# Side-chain substitutions in a nanobody against a DnaA N-terminal domain-containing protein

The target, a DnaA N-terminal domain-containing protein from Actinomycetota: MDIVAIRSQWVSILDRLERKDHIAWLAFFDARLVSIDRNTLSLDYSDSQKFATSHQFTASRQKHTALLEEAIFEVLGTKLTIAQDS

The starting nanobody (VHH): QVQLVESGGGLVQAGGSLRLSCAASGFTFSKISIYWYRQAPGKEREWVAAIIGALDITEYADSVKGRFTISRDNAKNTVYLQMNSLKPEDTAVYYCYVSQGEEYWGQGTQVTVSA

Computed backbone of the complex, before any changes:
């Protein structure tokens, strides 16, 4: 799986995530795709750090990572893991 | 096809006002955050303001708080930056920016504030 394929479907993945859980969607919707290595996807969340609630976004991302991984599988048919330290 | 187009820049005297527009096409507008950045000659691009689309939460850089207001009009797929009490230090090219998997930048609109 390469990053270009993920980018082409990212809106579909986010739409699926929103239907599964709106709060989970809020945690990831403005993330930037960085890289993929051995089915681990790295995201950049630095854009949301401008908001006063940035700690709440970080905690929400940690809580909802499994839902994003489910949405990715449902759209791409591929099991990806989201890197936890981003 | 996504596209961001800024408009509304111009020359204004210190103390004056301008309203910038960022028209966003090819996005689901209510589901994106739109950020304003600016870049003065010889300086790095700096963040100015942001609005989270789904929540209408706004944030501002300290240098513009109380003077600038970001807002949006979903019917027009447009975000506005109302700039009041303008200072010569606000002179810059202003860009709108969206992140949706990757970075999307407009081409910018020039704002020049004369003393």
């Amino acid at each position: 799986m390469d990053i270009v394929a993920i980018r082409s479907q990212w809106v579909s993945i986010l739409d699926r995530l929103e239907r599964k859980d709106h709060i989970a969607w809020l945690a990831f919707f403005d993330a930037r795709l960085v890289s993929i290595d051995r089915n681990t996807l790295s995201l950049d969340y630095s854009d949301s750090q401008k908001f006063a609630t940035s700690h709440q976004f970080t905690a929400s991302r940690q809580k909802h990572t499994a839902l994003l991984e489910e949405a990715i599988f449902e759209v791409l048919g591929t099991k990806l893991t989201i890197a936890q330290d981003s | 096809q996504v596209q961001l187009v800024e408009s509304g820049g111009g020359l204004v005297q210190a103390g004056g006002s301008l309203r910038l527009s960022c028209a966003a096409s090819g996005f689901t507008f209510s589901k994106i955050s739109i950020y304003w950045y600016r870049q003065a000659p010889g300086k790095e691009r700096e963040w100015v303001a942001a609005i989270i689309g789904a929540l209408d939460i706004t944030e501002y850089a300290d240098s513009v708080k109380g003077r600038f207001t970001i807002s949006r009009d979903n019917a027009k797929n447009t975000v506005y930056l109302q700039m009041n009490s303008l200072k010569p230090e606000d002179t810059a090219v202003y860009y709108c920016y969206v992140s949706q998997g990757e970075e999307y930048w407009g081409q910018g609109t020039q704002v020049t504030v004369s003393a």

Numbering runs sequentially along each chain, without an antibody scheme. Every structure here, and every gain, loss or tie, is a computational estimate rather than a measurement.

## The site

The target offers a hydrophobic surface formed by W25, L26, F29 and F51, which the binder covers with CDR1 and CDR2. Charged target residues, including D15, E18, D30, R32, D47 and K50, supply polar partners, while the binder's CDR3 meets the target backbone at A31 and L33.

Each variant is compared with the baseline, the best design up to that point.

## Y35L

Here's the takeaway for Y35L: predicted binding deteriorates. In CDR1, Y35 hydrogen-bonds to target D30 and rests against target D47 and F51. Leucine has neither the hydroxyl nor the ring, but the variant cannot be placed reliably, so the cause remains uncertain. Tyrosine stays.

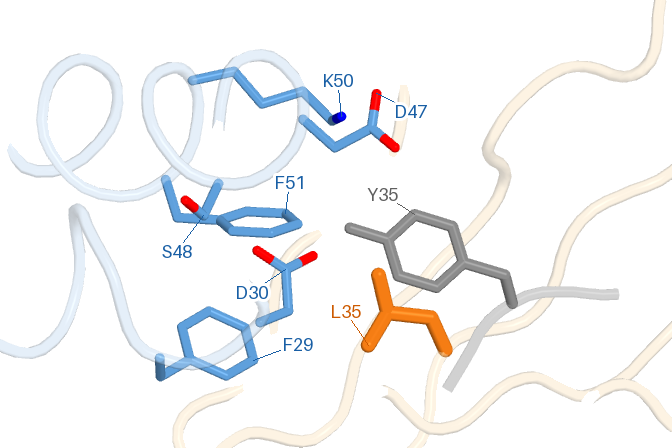
Y35L near target D30, D47 and F51, with the old side chain gray, the new one orange and target residues blue. Here and below, any dashes link polar atoms that lie close in one sampled model; the text follows the consensus of the predictions, so the two can differ.

## G101P

Under G101P, the interface is expected to become far weaker. G101 in CDR3 forms backbone hydrogen bonds with target A31 and L33. No dependable pose emerges for the variant, but proline lacks an amide hydrogen and restricts backbone shape, so it probably disrupts this pairing. Glycine stays.

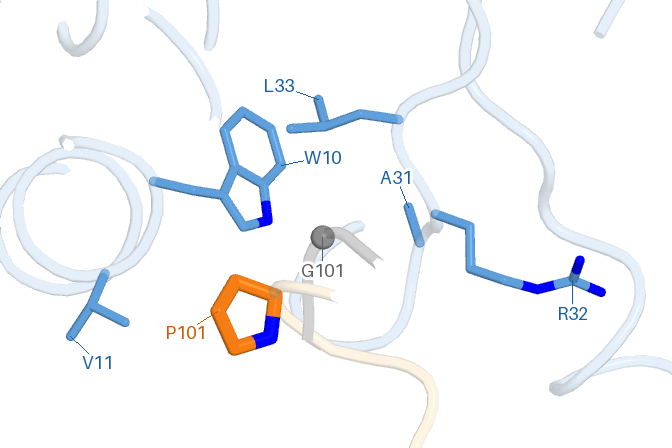
G101P laid onto the earlier design's pose, near target A31, R32 and L33.

## S33A

S33A strengthens predicted binding to the target. Both side chains at this CDR1 position lie against target F29. Serine's hydroxyl has no hydrogen-bond partner on the target, so a plain methyl group may suit the aromatic neighbor better. S33A enters the baseline.

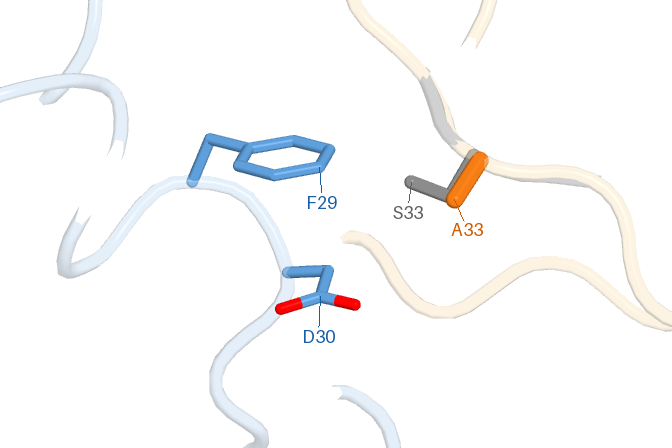
S33A beside target F29 and D30.

## Y35N

When introduced into this binder, Y35N has little effect on computed binding. Asparagine gives up tyrosine's hydrogen bonds to target D30 and the D47 backbone, along with its packing, and only grazes target K50.

Elsewhere, binder Y37 gains a hydrogen bond to target K50 and binder S99 to target D47, although some contacts with target R32 disappear. This rearrangement may explain why asparagine is tolerated where leucine is not. The baseline keeps Y35.

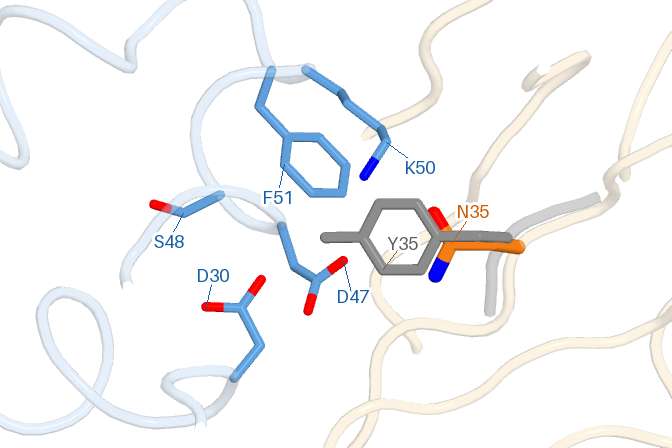
Y35N among target D30, D47, K50 and F51.

## Y97M

Binding-wise, the Y97M variant is predicted to be about unchanged. Y97 in CDR3 hydrogen-bonds to target R32 and D47, whereas methionine merely brushes D47. Binder S99 again picks up a hydrogen bond to target D47, and binder A33 meets target F51, possibly offsetting the loss. Y97 remains.

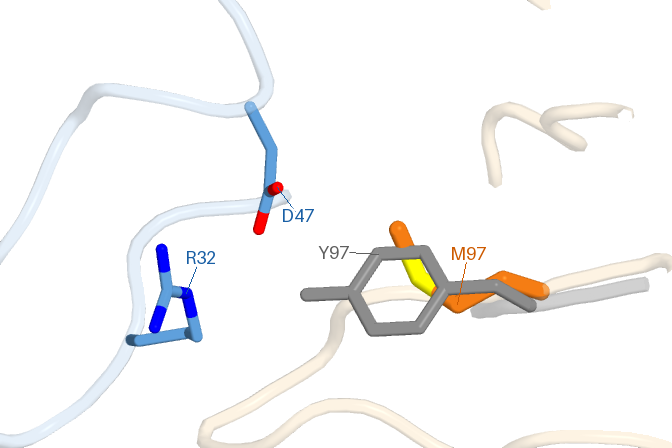
Y97M beside target R32 and D47.

## I32L

The takeaway for I32L is that modelled binding holds steady. Either isomer at this CDR1 position makes only glancing contact with target F29. Binder A54 gains packing against target W25 without evident benefit, and the substitution is not adopted.

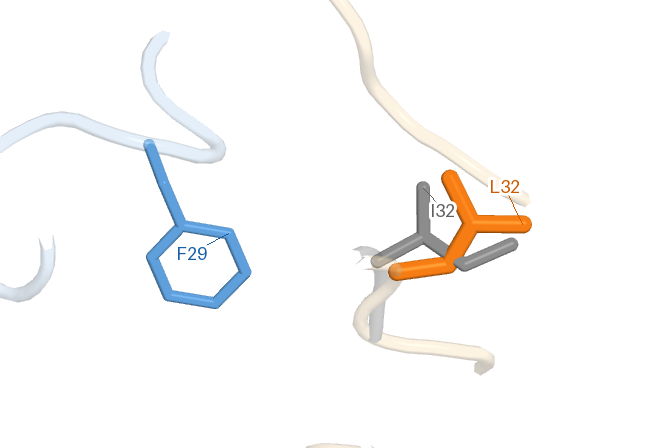
I32L near target F29.

## I32F

Under I32F, the predicted interface becomes weaker. The ring skims target V11 and L14 as well as F29. Despite some new contacts elsewhere, binder K31 loses its packing on target W25, and binder S99 and G101 lose hydrogen bonds to the target backbone at D30 and A31. The extra bulk probably shifts the loops, and I32 stays.

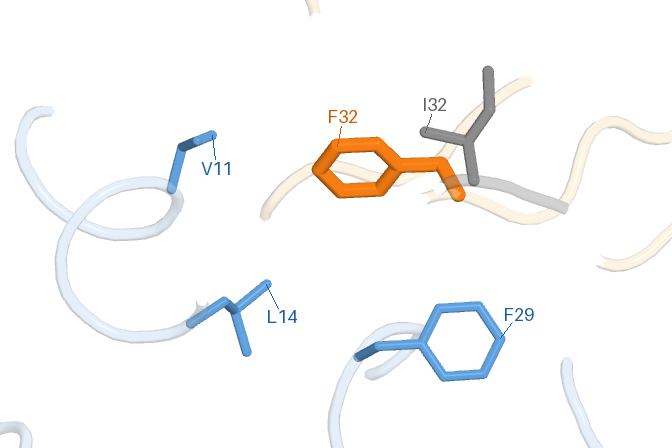
I32F near target V11, L14 and F29.

## S99A

S99A strengthens computed binding. Serine in this CDR3 position hydrogen-bonds to the backbone of target D30 and leans on target R32; alanine packs against both. Burying a hydroxyl costs its interactions with water, and that hydrogen bond may not repay the cost. S99A joins S33A in the baseline.

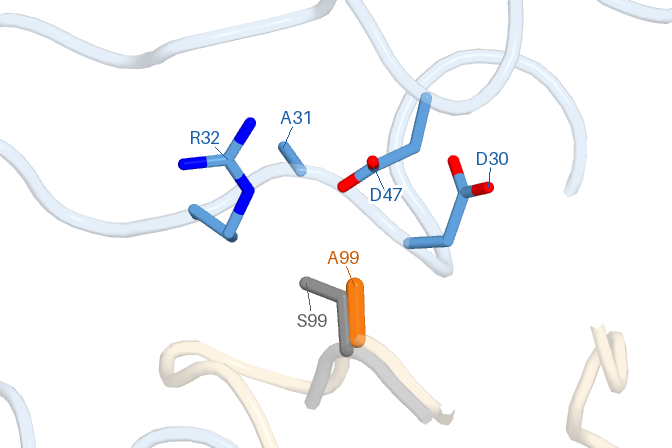
S99A among target D30, A31, R32 and D47.

## E59Y

Introduced into this baseline, E59Y greatly impairs predicted binding. E59 in CDR2 lies along target K50 and F51 and hydrogen-bonds to target T53 and S54. Tyrosine retains only the F51 contact, while binder K31 and Y35 also lose interactions. The ring seems a poor substitute for a flexible chain with a polar tip, and E59 stays.

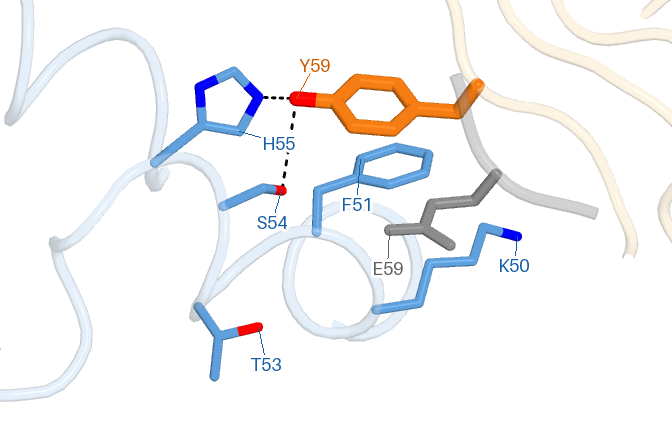
E59Y near target K50, F51, T53 and S54.

## E59L

In modelled binding, the E59L variant is severely impaired. Leucine preserves the packing against target K50 and F51 but cannot hydrogen-bond to target T53 and S54. With no other contacts changing, this points to the carboxylate as the useful feature. The baseline is unchanged.

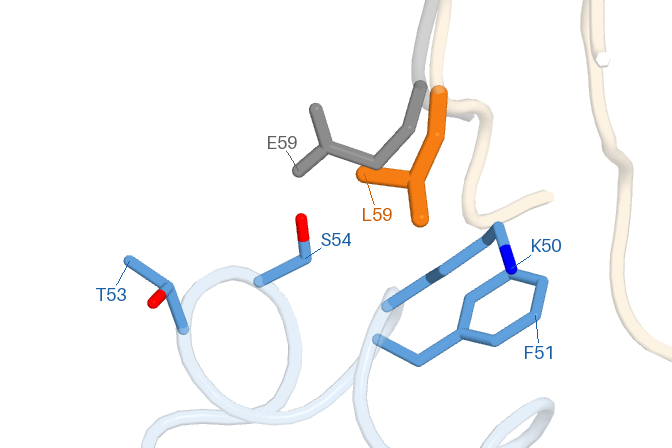
E59L near target K50, F51, T53 and S54.

## I51L

For I51L, the takeaway is that predicted binding stays about level. This CDR2 residue scarcely reaches target F51 as either isoleucine or leucine, so the interface has little to gain or lose. The binder keeps I51.

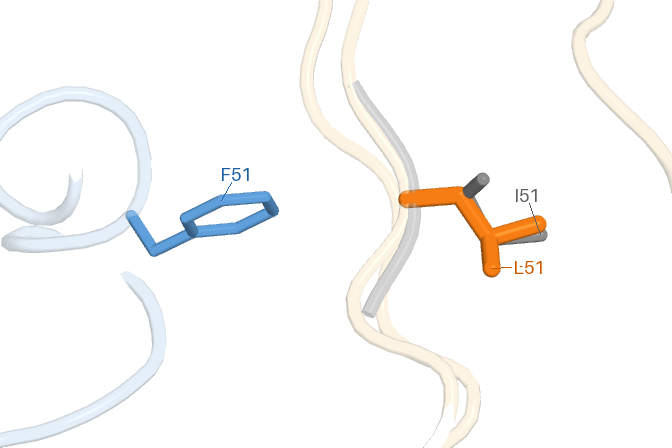
I51L near target F51.

## E103T

With E103T, the interface is expected to weaken. E103 in CDR3 forms a salt bridge with target R32. Threonine still touches the arginine but carries no charge, and binder A99 also loses contact with target D30. The missing charge pair is the likely cause, and E103 is retained.

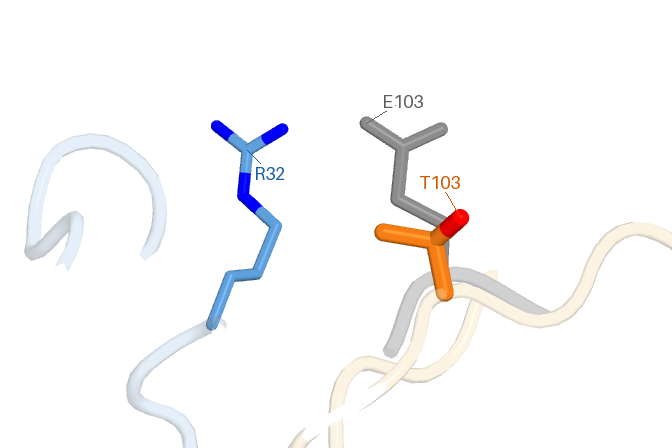
E103T beside target R32.

## Y97F

Y97F sharply weakens predicted binding. Phenylalanine sits against target R32 and D47 but lacks the hydroxyl that bonds to both.

Those bonds cannot be the whole explanation, since Y97M loses them too and is tolerated. That variant still has binder S99 to engage target D47, which the present A99 side chain cannot do. Alternatively, a rigid nonpolar ring may shield the charges from water more than methionine does. Y97 stays.

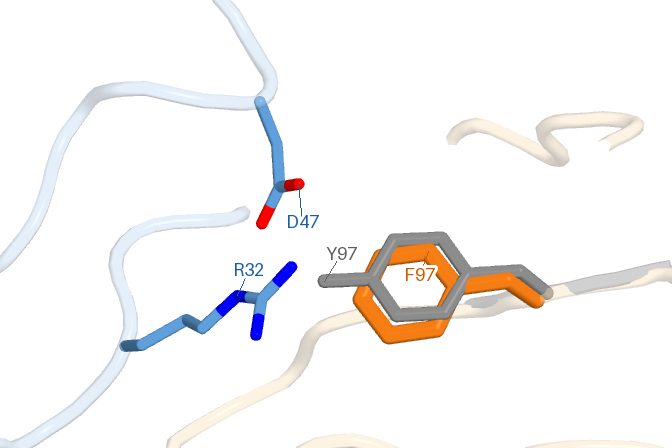
Y97F beside target R32 and D47.

## L55I

Placed in this binder, L55I improves computed binding. Leucine in this CDR2 position contacts target L26 and H55, while isoleucine contacts only L26. Branching nearer the backbone may suit the loop, but the contacts do not explain the gain. L55I is carried forward with both alanines.

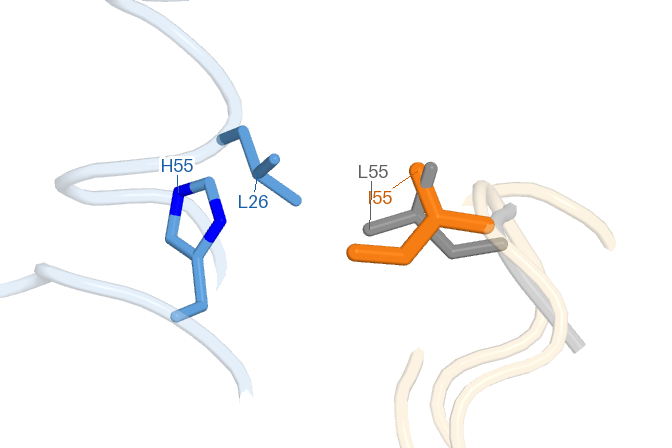
L55I near target L26 and H55.

## E59S

Binding-wise, the E59S variant is predicted to be impaired. Serine keeps contact with target F51 and bonds to the backbone of target K50, but loses the bonds to target T53 and S54. That alternative hydrogen bond may be why the penalty is milder than with tyrosine or leucine. E59 remains.

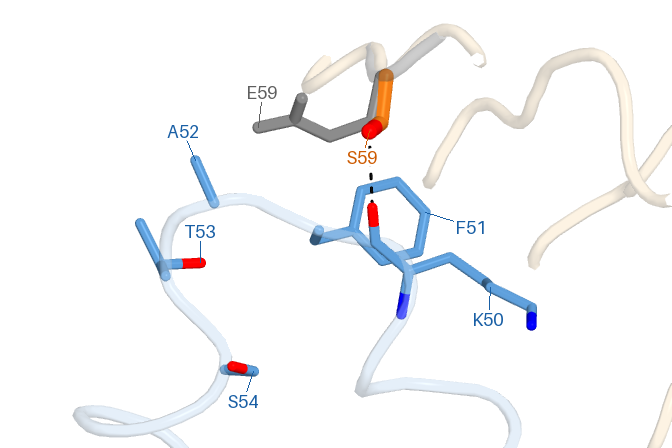
E59S near target K50, F51, T53 and S54.

## I55Y

Here's the takeaway for I55Y: modelled binding deteriorates. Tyrosine maintains contact with target L26 and adds both packing and a hydrogen bond with target H22. Added contacts evidently need not help, and these do not account for the decline. The baseline keeps I55.

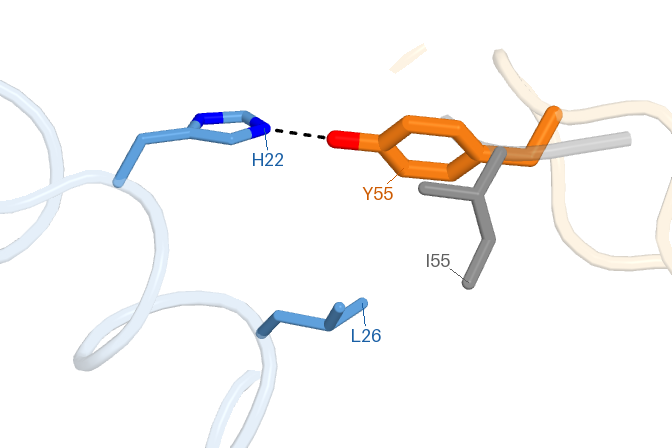
I55Y near target H22 and L26.

## G53I

Under G53I, the interface is predicted to become stronger. Neither residue at this CDR2 position makes lasting contact with the target, so any explanation is indirect. Isoleucine may restrict the loop that presents binder I52, A54 and I55. G53I is adopted.

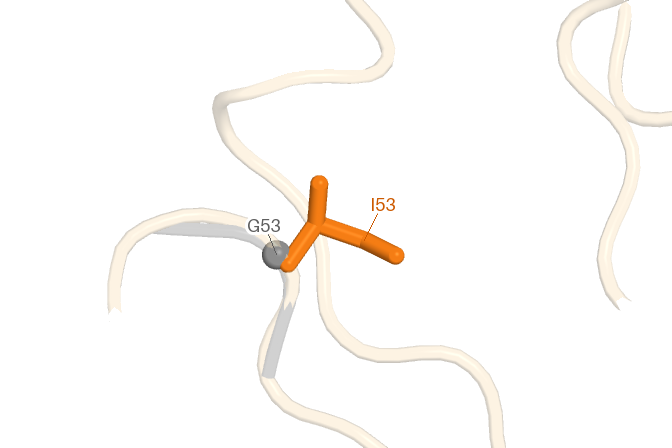
G53I, with no target residue close enough to be drawn.

## The resulting design

The best design combines S33A, G53I, L55I and S99A: QVQLVESGGGLVQAGGSLRLSCAASGFTFSKIAIYWYRQAPGKEREWVAAIIIAIDITEYADSVKGRFTISRDNAKNTVYLQMNSLKPEDTAVYYCYVAQGEEYWGQGTQVTVSA

Its predicted binding is far better than that of the starting nanobody, and its interface is modelled with confidence.

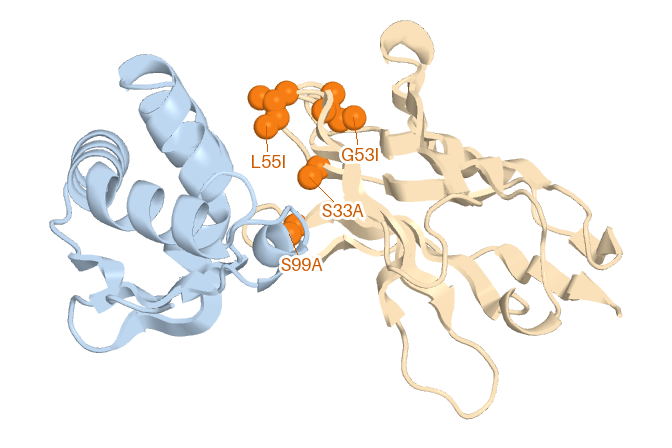
The final complex, with the target pale blue, the binder pale orange and the S33A, G53I, L55I and S99A side chains as orange spheres.

## What this target wants from a binder

Over target W25, L26, F29 and F51, the predictions favor compact nonpolar side chains, supplied by binder A33, A50, I52, A54, I55 and I57. They also prefer alanine to serine at binder position 99, and isoleucine to glycine at 53.

The favored designs keep their polar anchors. Binder G101 pairs with the target backbone, Y97 engages target R32 and D47, and E103 complements the charge of target R32. Binder K31 pairs with target D15 and E18, though its contribution is untested. At binder position 35, tyrosine and asparagine fare similarly. Glutamate beats every alternative tried at 59, although its hydrogen bonds are absent from the final model.

In the binder, the predictions argue against proline at 101, phenylalanine at 97, leucine at 35, removing the carboxylate at 59 or 103, and aromatic bulk at 32, 55 or 59.